# Reviewing a helical minibinder against a Plectus sambesii CARD protein

The starting design was a 63-residue minibinder that laid two helices against a helical surface of its target, a CARD domain-containing protein from Plectus sambesii.

Target sequence, possibly a single domain of the protein: MDSKEQHALNYCMTLIVDNMNVMSVVDHLRVILTNEEVEIIKAIEISQNQRRELIDILRRKEKQQTPFKRLLRALSSDRVGQGWLANEIQAIYNQEDKVTEFGRVTNVLLSGAEIDDALQK

Starting binder: SRMTRAELRSKLPQAREMLAYFRRNLRRARREPGALSPLQVRRSRRGRRDARWAIRVLRRKLA

Structure prediction before any mutation:
Amino acid sequence: MDSKEQHALNYCMTLIVDNMNVMSVVDHLRVILTNEEVEIIKAIEISQNQRRELIDILRRKEKQQTPFKRLLRALSSDRVGQGWLANEIQAIYNQEDKVTEFGRVTNVLLSGAEIDDALQK
Amino acid sequence: SRMTRAELRSKLPQAREMLAYFRRNLRRARREPGALSPLQVRRSRRGRRDARWAIRVLRRKLA
């Protein structure tokens, strides 16, 4: 999982831990979850810890398995019915994308000469 | 190479939005330890600094 995806999950972790329909999400993620991983999740008694464990498992998946995209799709599915949570996570991810684009603008605006002028103040 | 005044004006709101975003990240990190990784905290501090500088430069060019 890349740094923008990690940031979005970390930022929204309280919402995820408090609200995620973990077993419905797991059912949508069976394509990338092993039977062992599903059994580990089922065995956790406290719902908040169960939700954290699913997220921790997804963080460890390989990039080509697209765990972040699949999580948001699962949350948005009719059976899970948590598109609002997917939208919150997506919003933070999109803000990180804007940071990347802004960095290209600042490379132009914050040339050495421009910075030297600003430092005189 | 040079931005027009219209282009410069369009970048000022963008720079202010980014400053607000980095400030929110750093407030979140203070309120909830672990909400941002050490890497994200460092990036947010740099981003806040760069956004402040960009605003200063844009204001000077538009003056």

All structures and effects described here were computed, by predicting each complex and comparing the interfaces, and none was measured.

On the binder's first helix, M18, Y21 and F22 gathered around target V99, while Q14, A15 and M18 met target F102. Binder Y21 also hydrogen-bonded to target H7 and E96. The second helix ran from target H7 at one end of the site to L109 and L110 at the other. Salt bridges joined binder E17, R43 and K61 to target K98, E96 and E114, respectively.

## Step 1: M18Q and A54V

Binder M18 lay against target K98, V99 and F102, while A54, on the second helix, only grazed F102, T106, L109 and L110. The double mutant was a poorer predicted binder than the starting design, which remained the current lead. It could not be placed reliably on the target. Glutamine may have been too polar for the methionine's site, or valine too bulky for the alanine's.

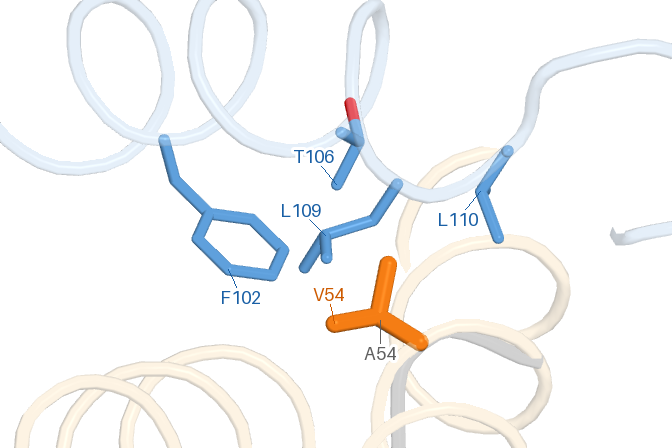
Binder A54V overlaid on the earlier pose near target F102, T106, L109 and L110, with the old side chain gray, the new one orange and target residues blue. Here and below, any dashes link polar atoms that lie close in one sampled model; the text counts only contacts that most of the models share.

## Step 2: L8P and F22P

Prolines replaced two residues in the binder's first helix: L8, which brushed target L109, and F22, which rested on V99. The calculation disfavored the pair and left the binding geometry uncertain. Proline lacks the amide hydrogen needed for helical hydrogen bonding, so either mutation could have distorted the helix.

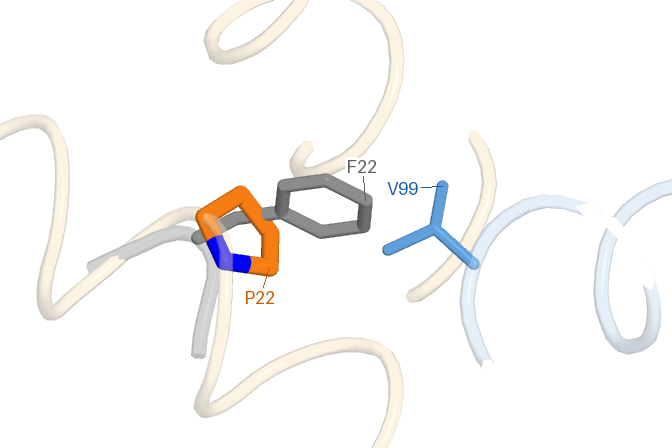
Binder F22P superimposed on the earlier pose beside target V99.

## Step 3: F22Y and V57K

Binder F22, against target V99, acquired a hydroxyl, and V57, at the fringe of target L109, L110 and E114, became lysine. This variant scored below the current lead, with no dependable pose. Both mutations brought polar groups toward hydrophobic surface, a plausible cost that could not be assigned to either alone.

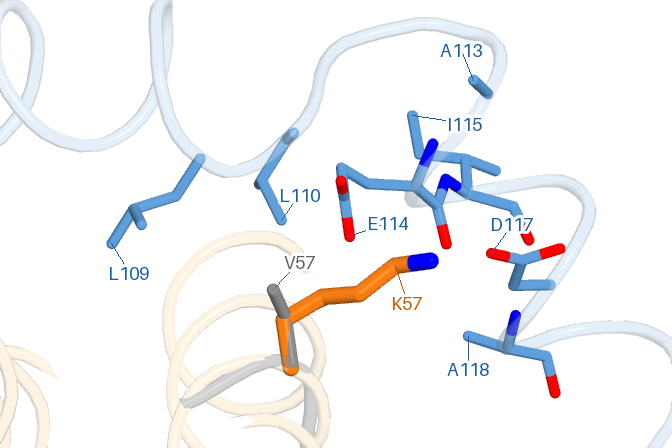
Binder V57K laid onto the earlier pose near target L109, L110, A113 and E114.

## Step 4: L58Q

Binder L58, near the end of the second helix, contacted target L109. With glutamine there, predicted affinity decreased and the complex had no well-defined arrangement. As the only mutation, it suggested that this position needed a nonpolar side chain, either to cover L109 or to support the binder's own fold.

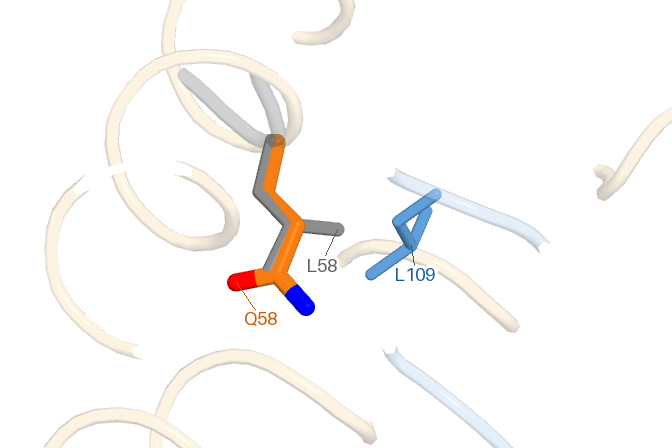
Binder L58Q overlaid on the earlier pose next to target L109.

## Step 5: F22Q

Here the binder's F22, which leaned on target V99, was changed on its own. The modelled interaction got weaker, and its geometry could not be trusted. An amide probably made a poor substitute for a hydrophobic ring next to valine, a reading also consistent with the tyrosine and proline variants.

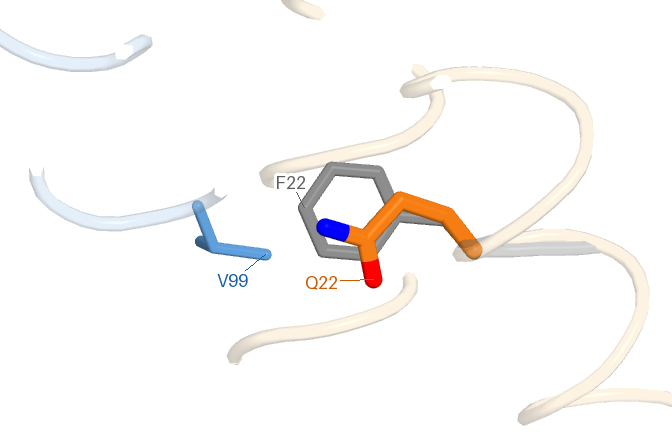
Binder F22Q mapped onto the earlier pose, with target V99 alongside.

## Step 6: L8R and M18H

Arginine replaced binder L8, marginally in touch with target L109, and histidine replaced M18, which spanned K98, V99 and F102. The result was disfavored by the calculation, and no convincing placement emerged. A rigid, polar ring may have fitted badly where methionine had been, though arginine's share was unknown.

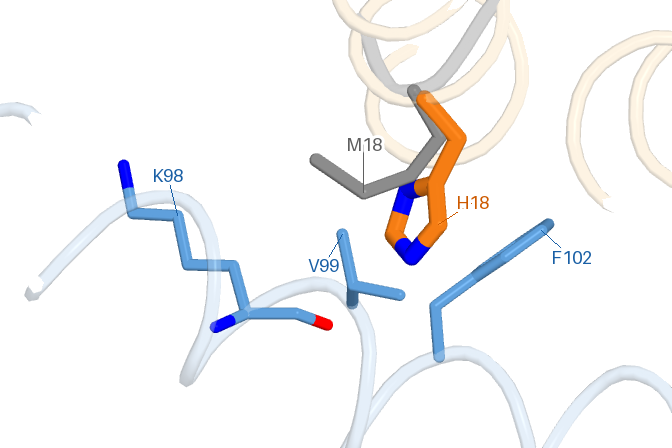
Binder M18H superimposed on the earlier pose among target K98, V99 and F102.

## Step 7: M18F and K61A

Phenylalanine took over binder M18's place against target K98, V99 and F102, while K61A removed the lysine paired with target E114. Predicted affinity fell, again without a reliable pose. The lost salt bridge could have been responsible. Alternatively, since phenylalanine kept position 18 hydrophobic, that site may have needed methionine's slender, flexible shape.

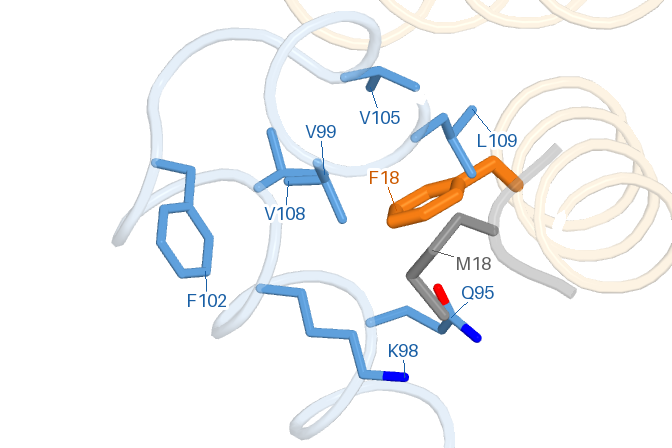
Binder M18F shown with nearby target residues, including Q95, K98, V99 and F102.

## Step 8: A15P

Binder A15 sat within the first helix, its methyl group against target F102. The proline variant scored below the current lead, and its position on the target was unresolved. A kink here would probably have disturbed the stretch of helix carrying M18, Y21 and F22.

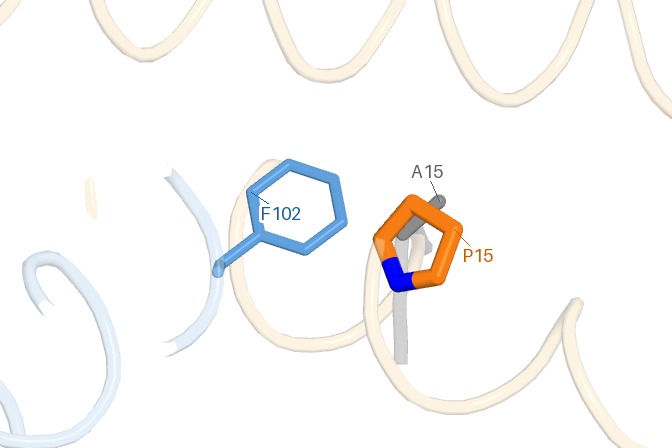
Binder A15P laid onto the earlier pose beside target F102.

## Step 9: Q40F

Binder Q40, early in the second helix, lay against target H7. Phenylalanine made a better predicted binder, and this variant became the current lead. F40 kept the H7 contact and also reached target S3 and E96. Its broad ring likely covered the histidine and neighboring surface more fully, showing how polar residues can still offer a place to pack.

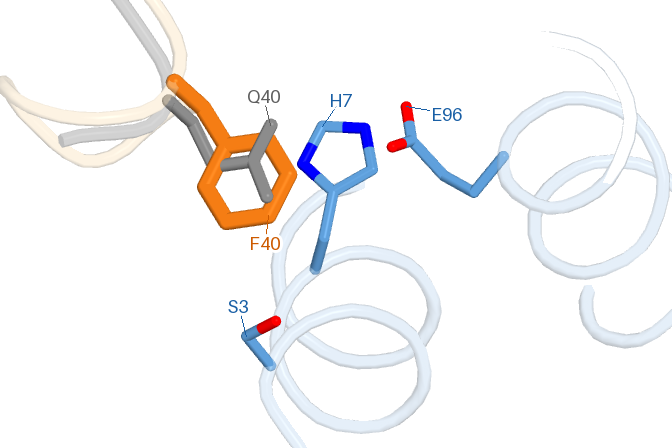
Binder Q40F with target S3, H7 and E96.

## Step 10: K11F and N25T

Both mutations lay in the binder's first helix, where K11 contacted target V105 and N25 only skimmed H7, Y11 and E96. Predicted affinity increased greatly, and both were carried forward.

Binder F11 now nestled among target F102, V105, T106 and L109, and T25 settled against target Y11. Elsewhere, binder M3 gained contact with target L109, L36 with N10, and R43 with V99. Binder Q14 and A15 lost touch with F102, as did D50 with L110. Replacing a charged side chain with a ring on a largely hydrophobic patch was an appealing explanation, but neither mutation was tested alone, so the credit belonged to the pair.

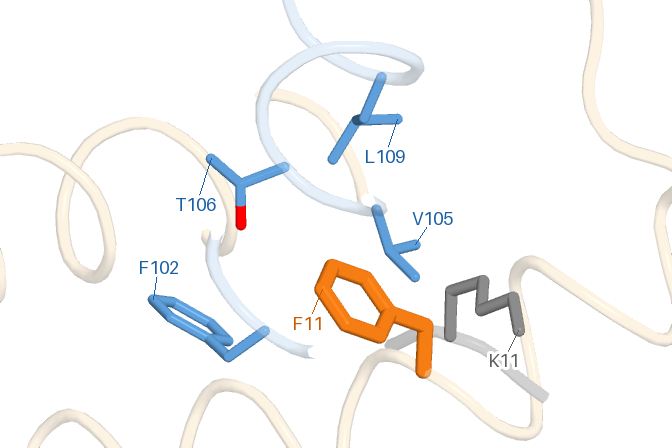
Binder K11F amid target F102, V105, T106 and L109.

## Step 11: R28L

Binder R28, at the end of the first helix, donated a hydrogen bond to the backbone of target Y11. The calculation favored leucine, making this variant the current lead. L28 gave up the hydrogen bond and packed against Y11 instead. Nonpolar contact with the tyrosine was probably worth more than a peripheral hydrogen bond competing with water.

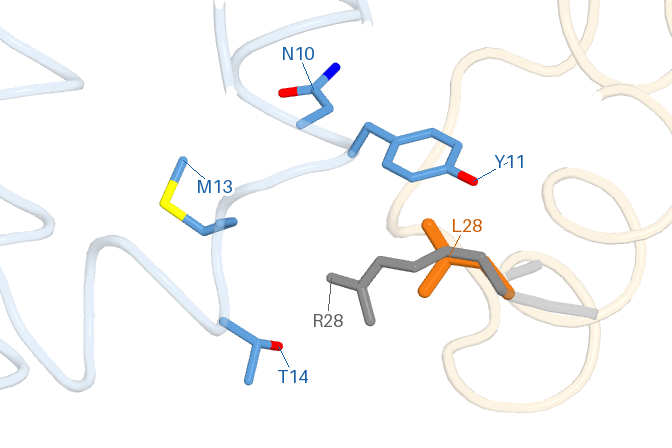
Binder R28L near target N10, Y11, M13 and T14.

## Step 12: L8K and V57F

In the current lead, binder L8 made only glancing contact with target L109, whereas V57 now rested on it. Predicted affinity was essentially unchanged by the two mutations, and neither was kept. K8 had no persistent target contact, and F57 touched L109 and A113. Binder M3 picked up V108 and W53 picked up T106 and L109, while K61 lost L109. Contacts seemed to have been redistributed without net benefit.

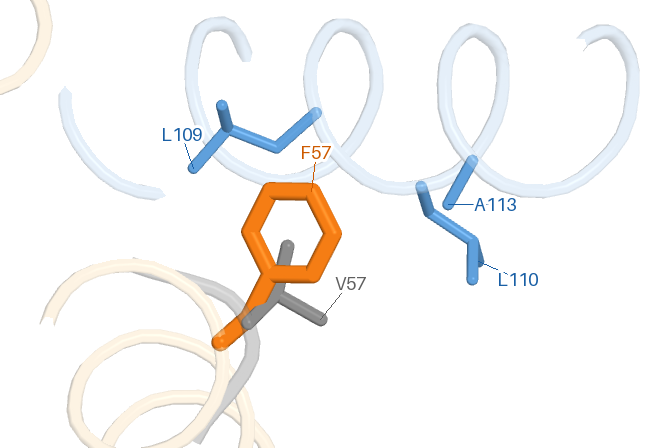
Binder V57F beside target L109, L110 and A113.

## Step 13: M3E and R43D

Acidic residues replaced binder M3, which lay on target V105 and L109, and R43, which formed a salt bridge with E96 and touched V99. The modelled interaction became much weaker, so the current lead stayed.

Neither new residue held a steady target contact, and the binder shifted. Its F11 and F22 lost target F102 and its L36 lost H7, although F11 gained V108 and W53 gained L109. Aspartate could have been repelled by E96, and glutamate was ill suited to a hydrophobic patch. Either or both may have driven the decline.

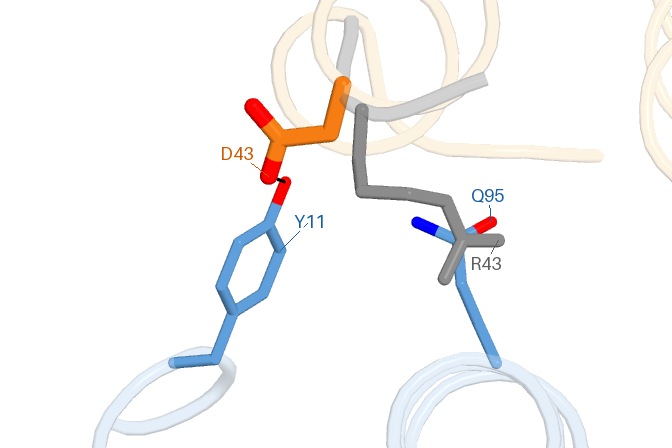
Binder R43D, with the old binder laid onto the new pose and target Y11 and Q95 drawn.

## Step 14: V57F

Binder V57, in contact with target L109, became phenylalanine with no accompanying mutation. The variant scored about level with the current lead and was not adopted. F57 again reached A113 as well as L109, and binder W53 gained L109 while K61 lost it. The extra bulk apparently bought nothing, and comparison with step 12 implied that L8K had also mattered little.

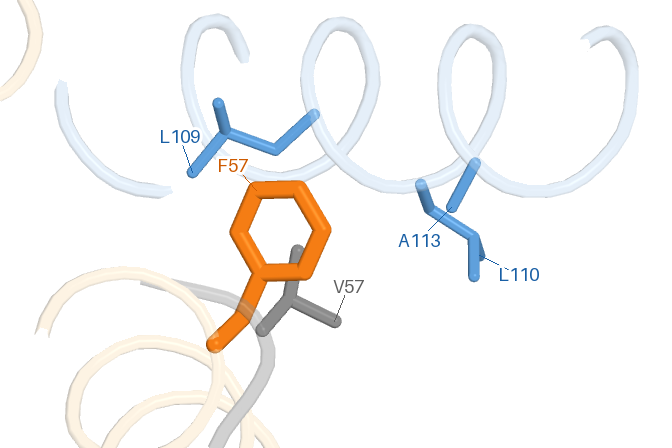
Binder V57F as a single mutation, with target L109, L110 and A113.

## Step 15: F40M

Binder F40 covered target S3, H7 and E96. Methionine gave a poorer predicted binder, and phenylalanine was retained. M40 touched only H7, as the original glutamine had, and binder L36 lost target N10. Hydrophobicity alone therefore seemed insufficient at this position, where a flat, wide ring probably supplied the better fit.

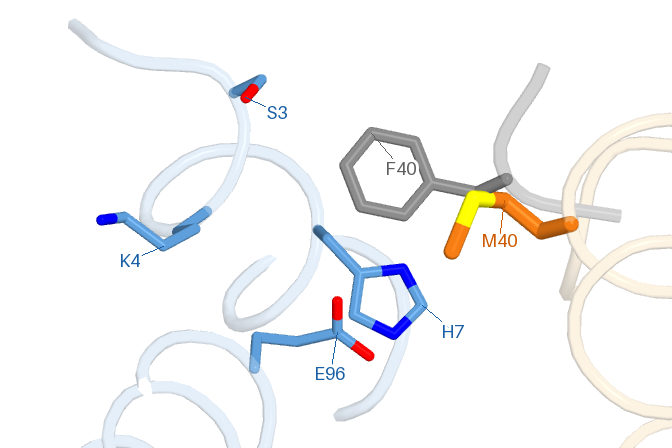
Binder F40M near target S3, K4, H7 and E96.

## Step 16: S10A

Binder S10, in the first helix, had no lasting contact with the target. Alanine left predicted affinity about where it was, and the current lead stood. The new side chain was likewise out of contact, and any benefit from alanine's helix preference did not register.

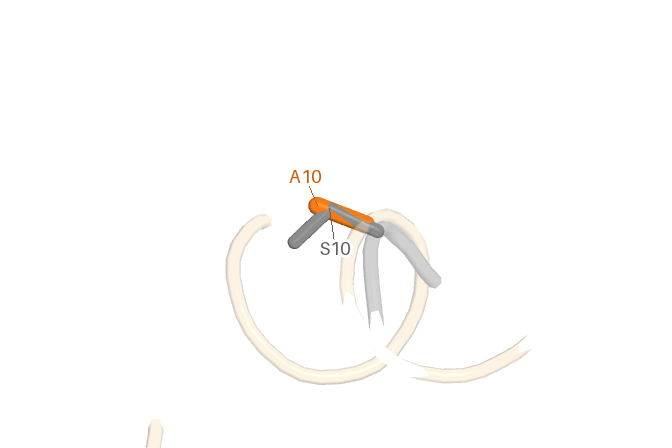
Binder S10A, with no target residue close enough to be drawn.

## The final design

The best design overall came from step 11 and carried K11F, N25T, R28L and Q40F. It scored far above the starting design, with a confidently predicted interface.

Final binder: SRMTRAELRSFLPQAREMLAYFRRTLRLARREPGALSPLFVRRSRRGRRDARWAIRVLRRKLA

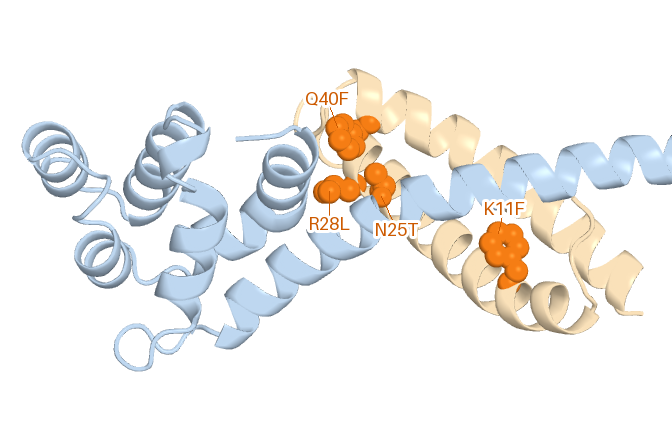
The whole final complex, with the target pale blue, the binder pale orange and the side chains that differ from the start as orange spheres.

## What the predictions favored on this target

The predictions favored nonpolar coverage along the target's V99, F102, V105 and L109. In the best design, the binder supplied phenylalanines at 11 and 22, alanine at 15, methionines at 3 and 18, and leucine at 58. Single mutations supported keeping A15, F22 and L58, whereas the evidence for M3, F11 and M18 came from paired changes.

At the other end of the site, the calculation preferred an aromatic ring at binder position 40 against target H7, and leucine at 28 against target Y11, with T25 alongside. Binder R43 and E17 retained complementary charges opposite target E96 and K98, and Y21 kept its hydrogen bonds to H7 and E96, though E17 and Y21 were never varied.

The computed results argued against proline in the first helix, glutamine at 22 or 58, and acidic residues at 3 and 43 together. No variant replacing M18 was favored. Added bulk at 57 and alanine at 10 offered no predicted gain.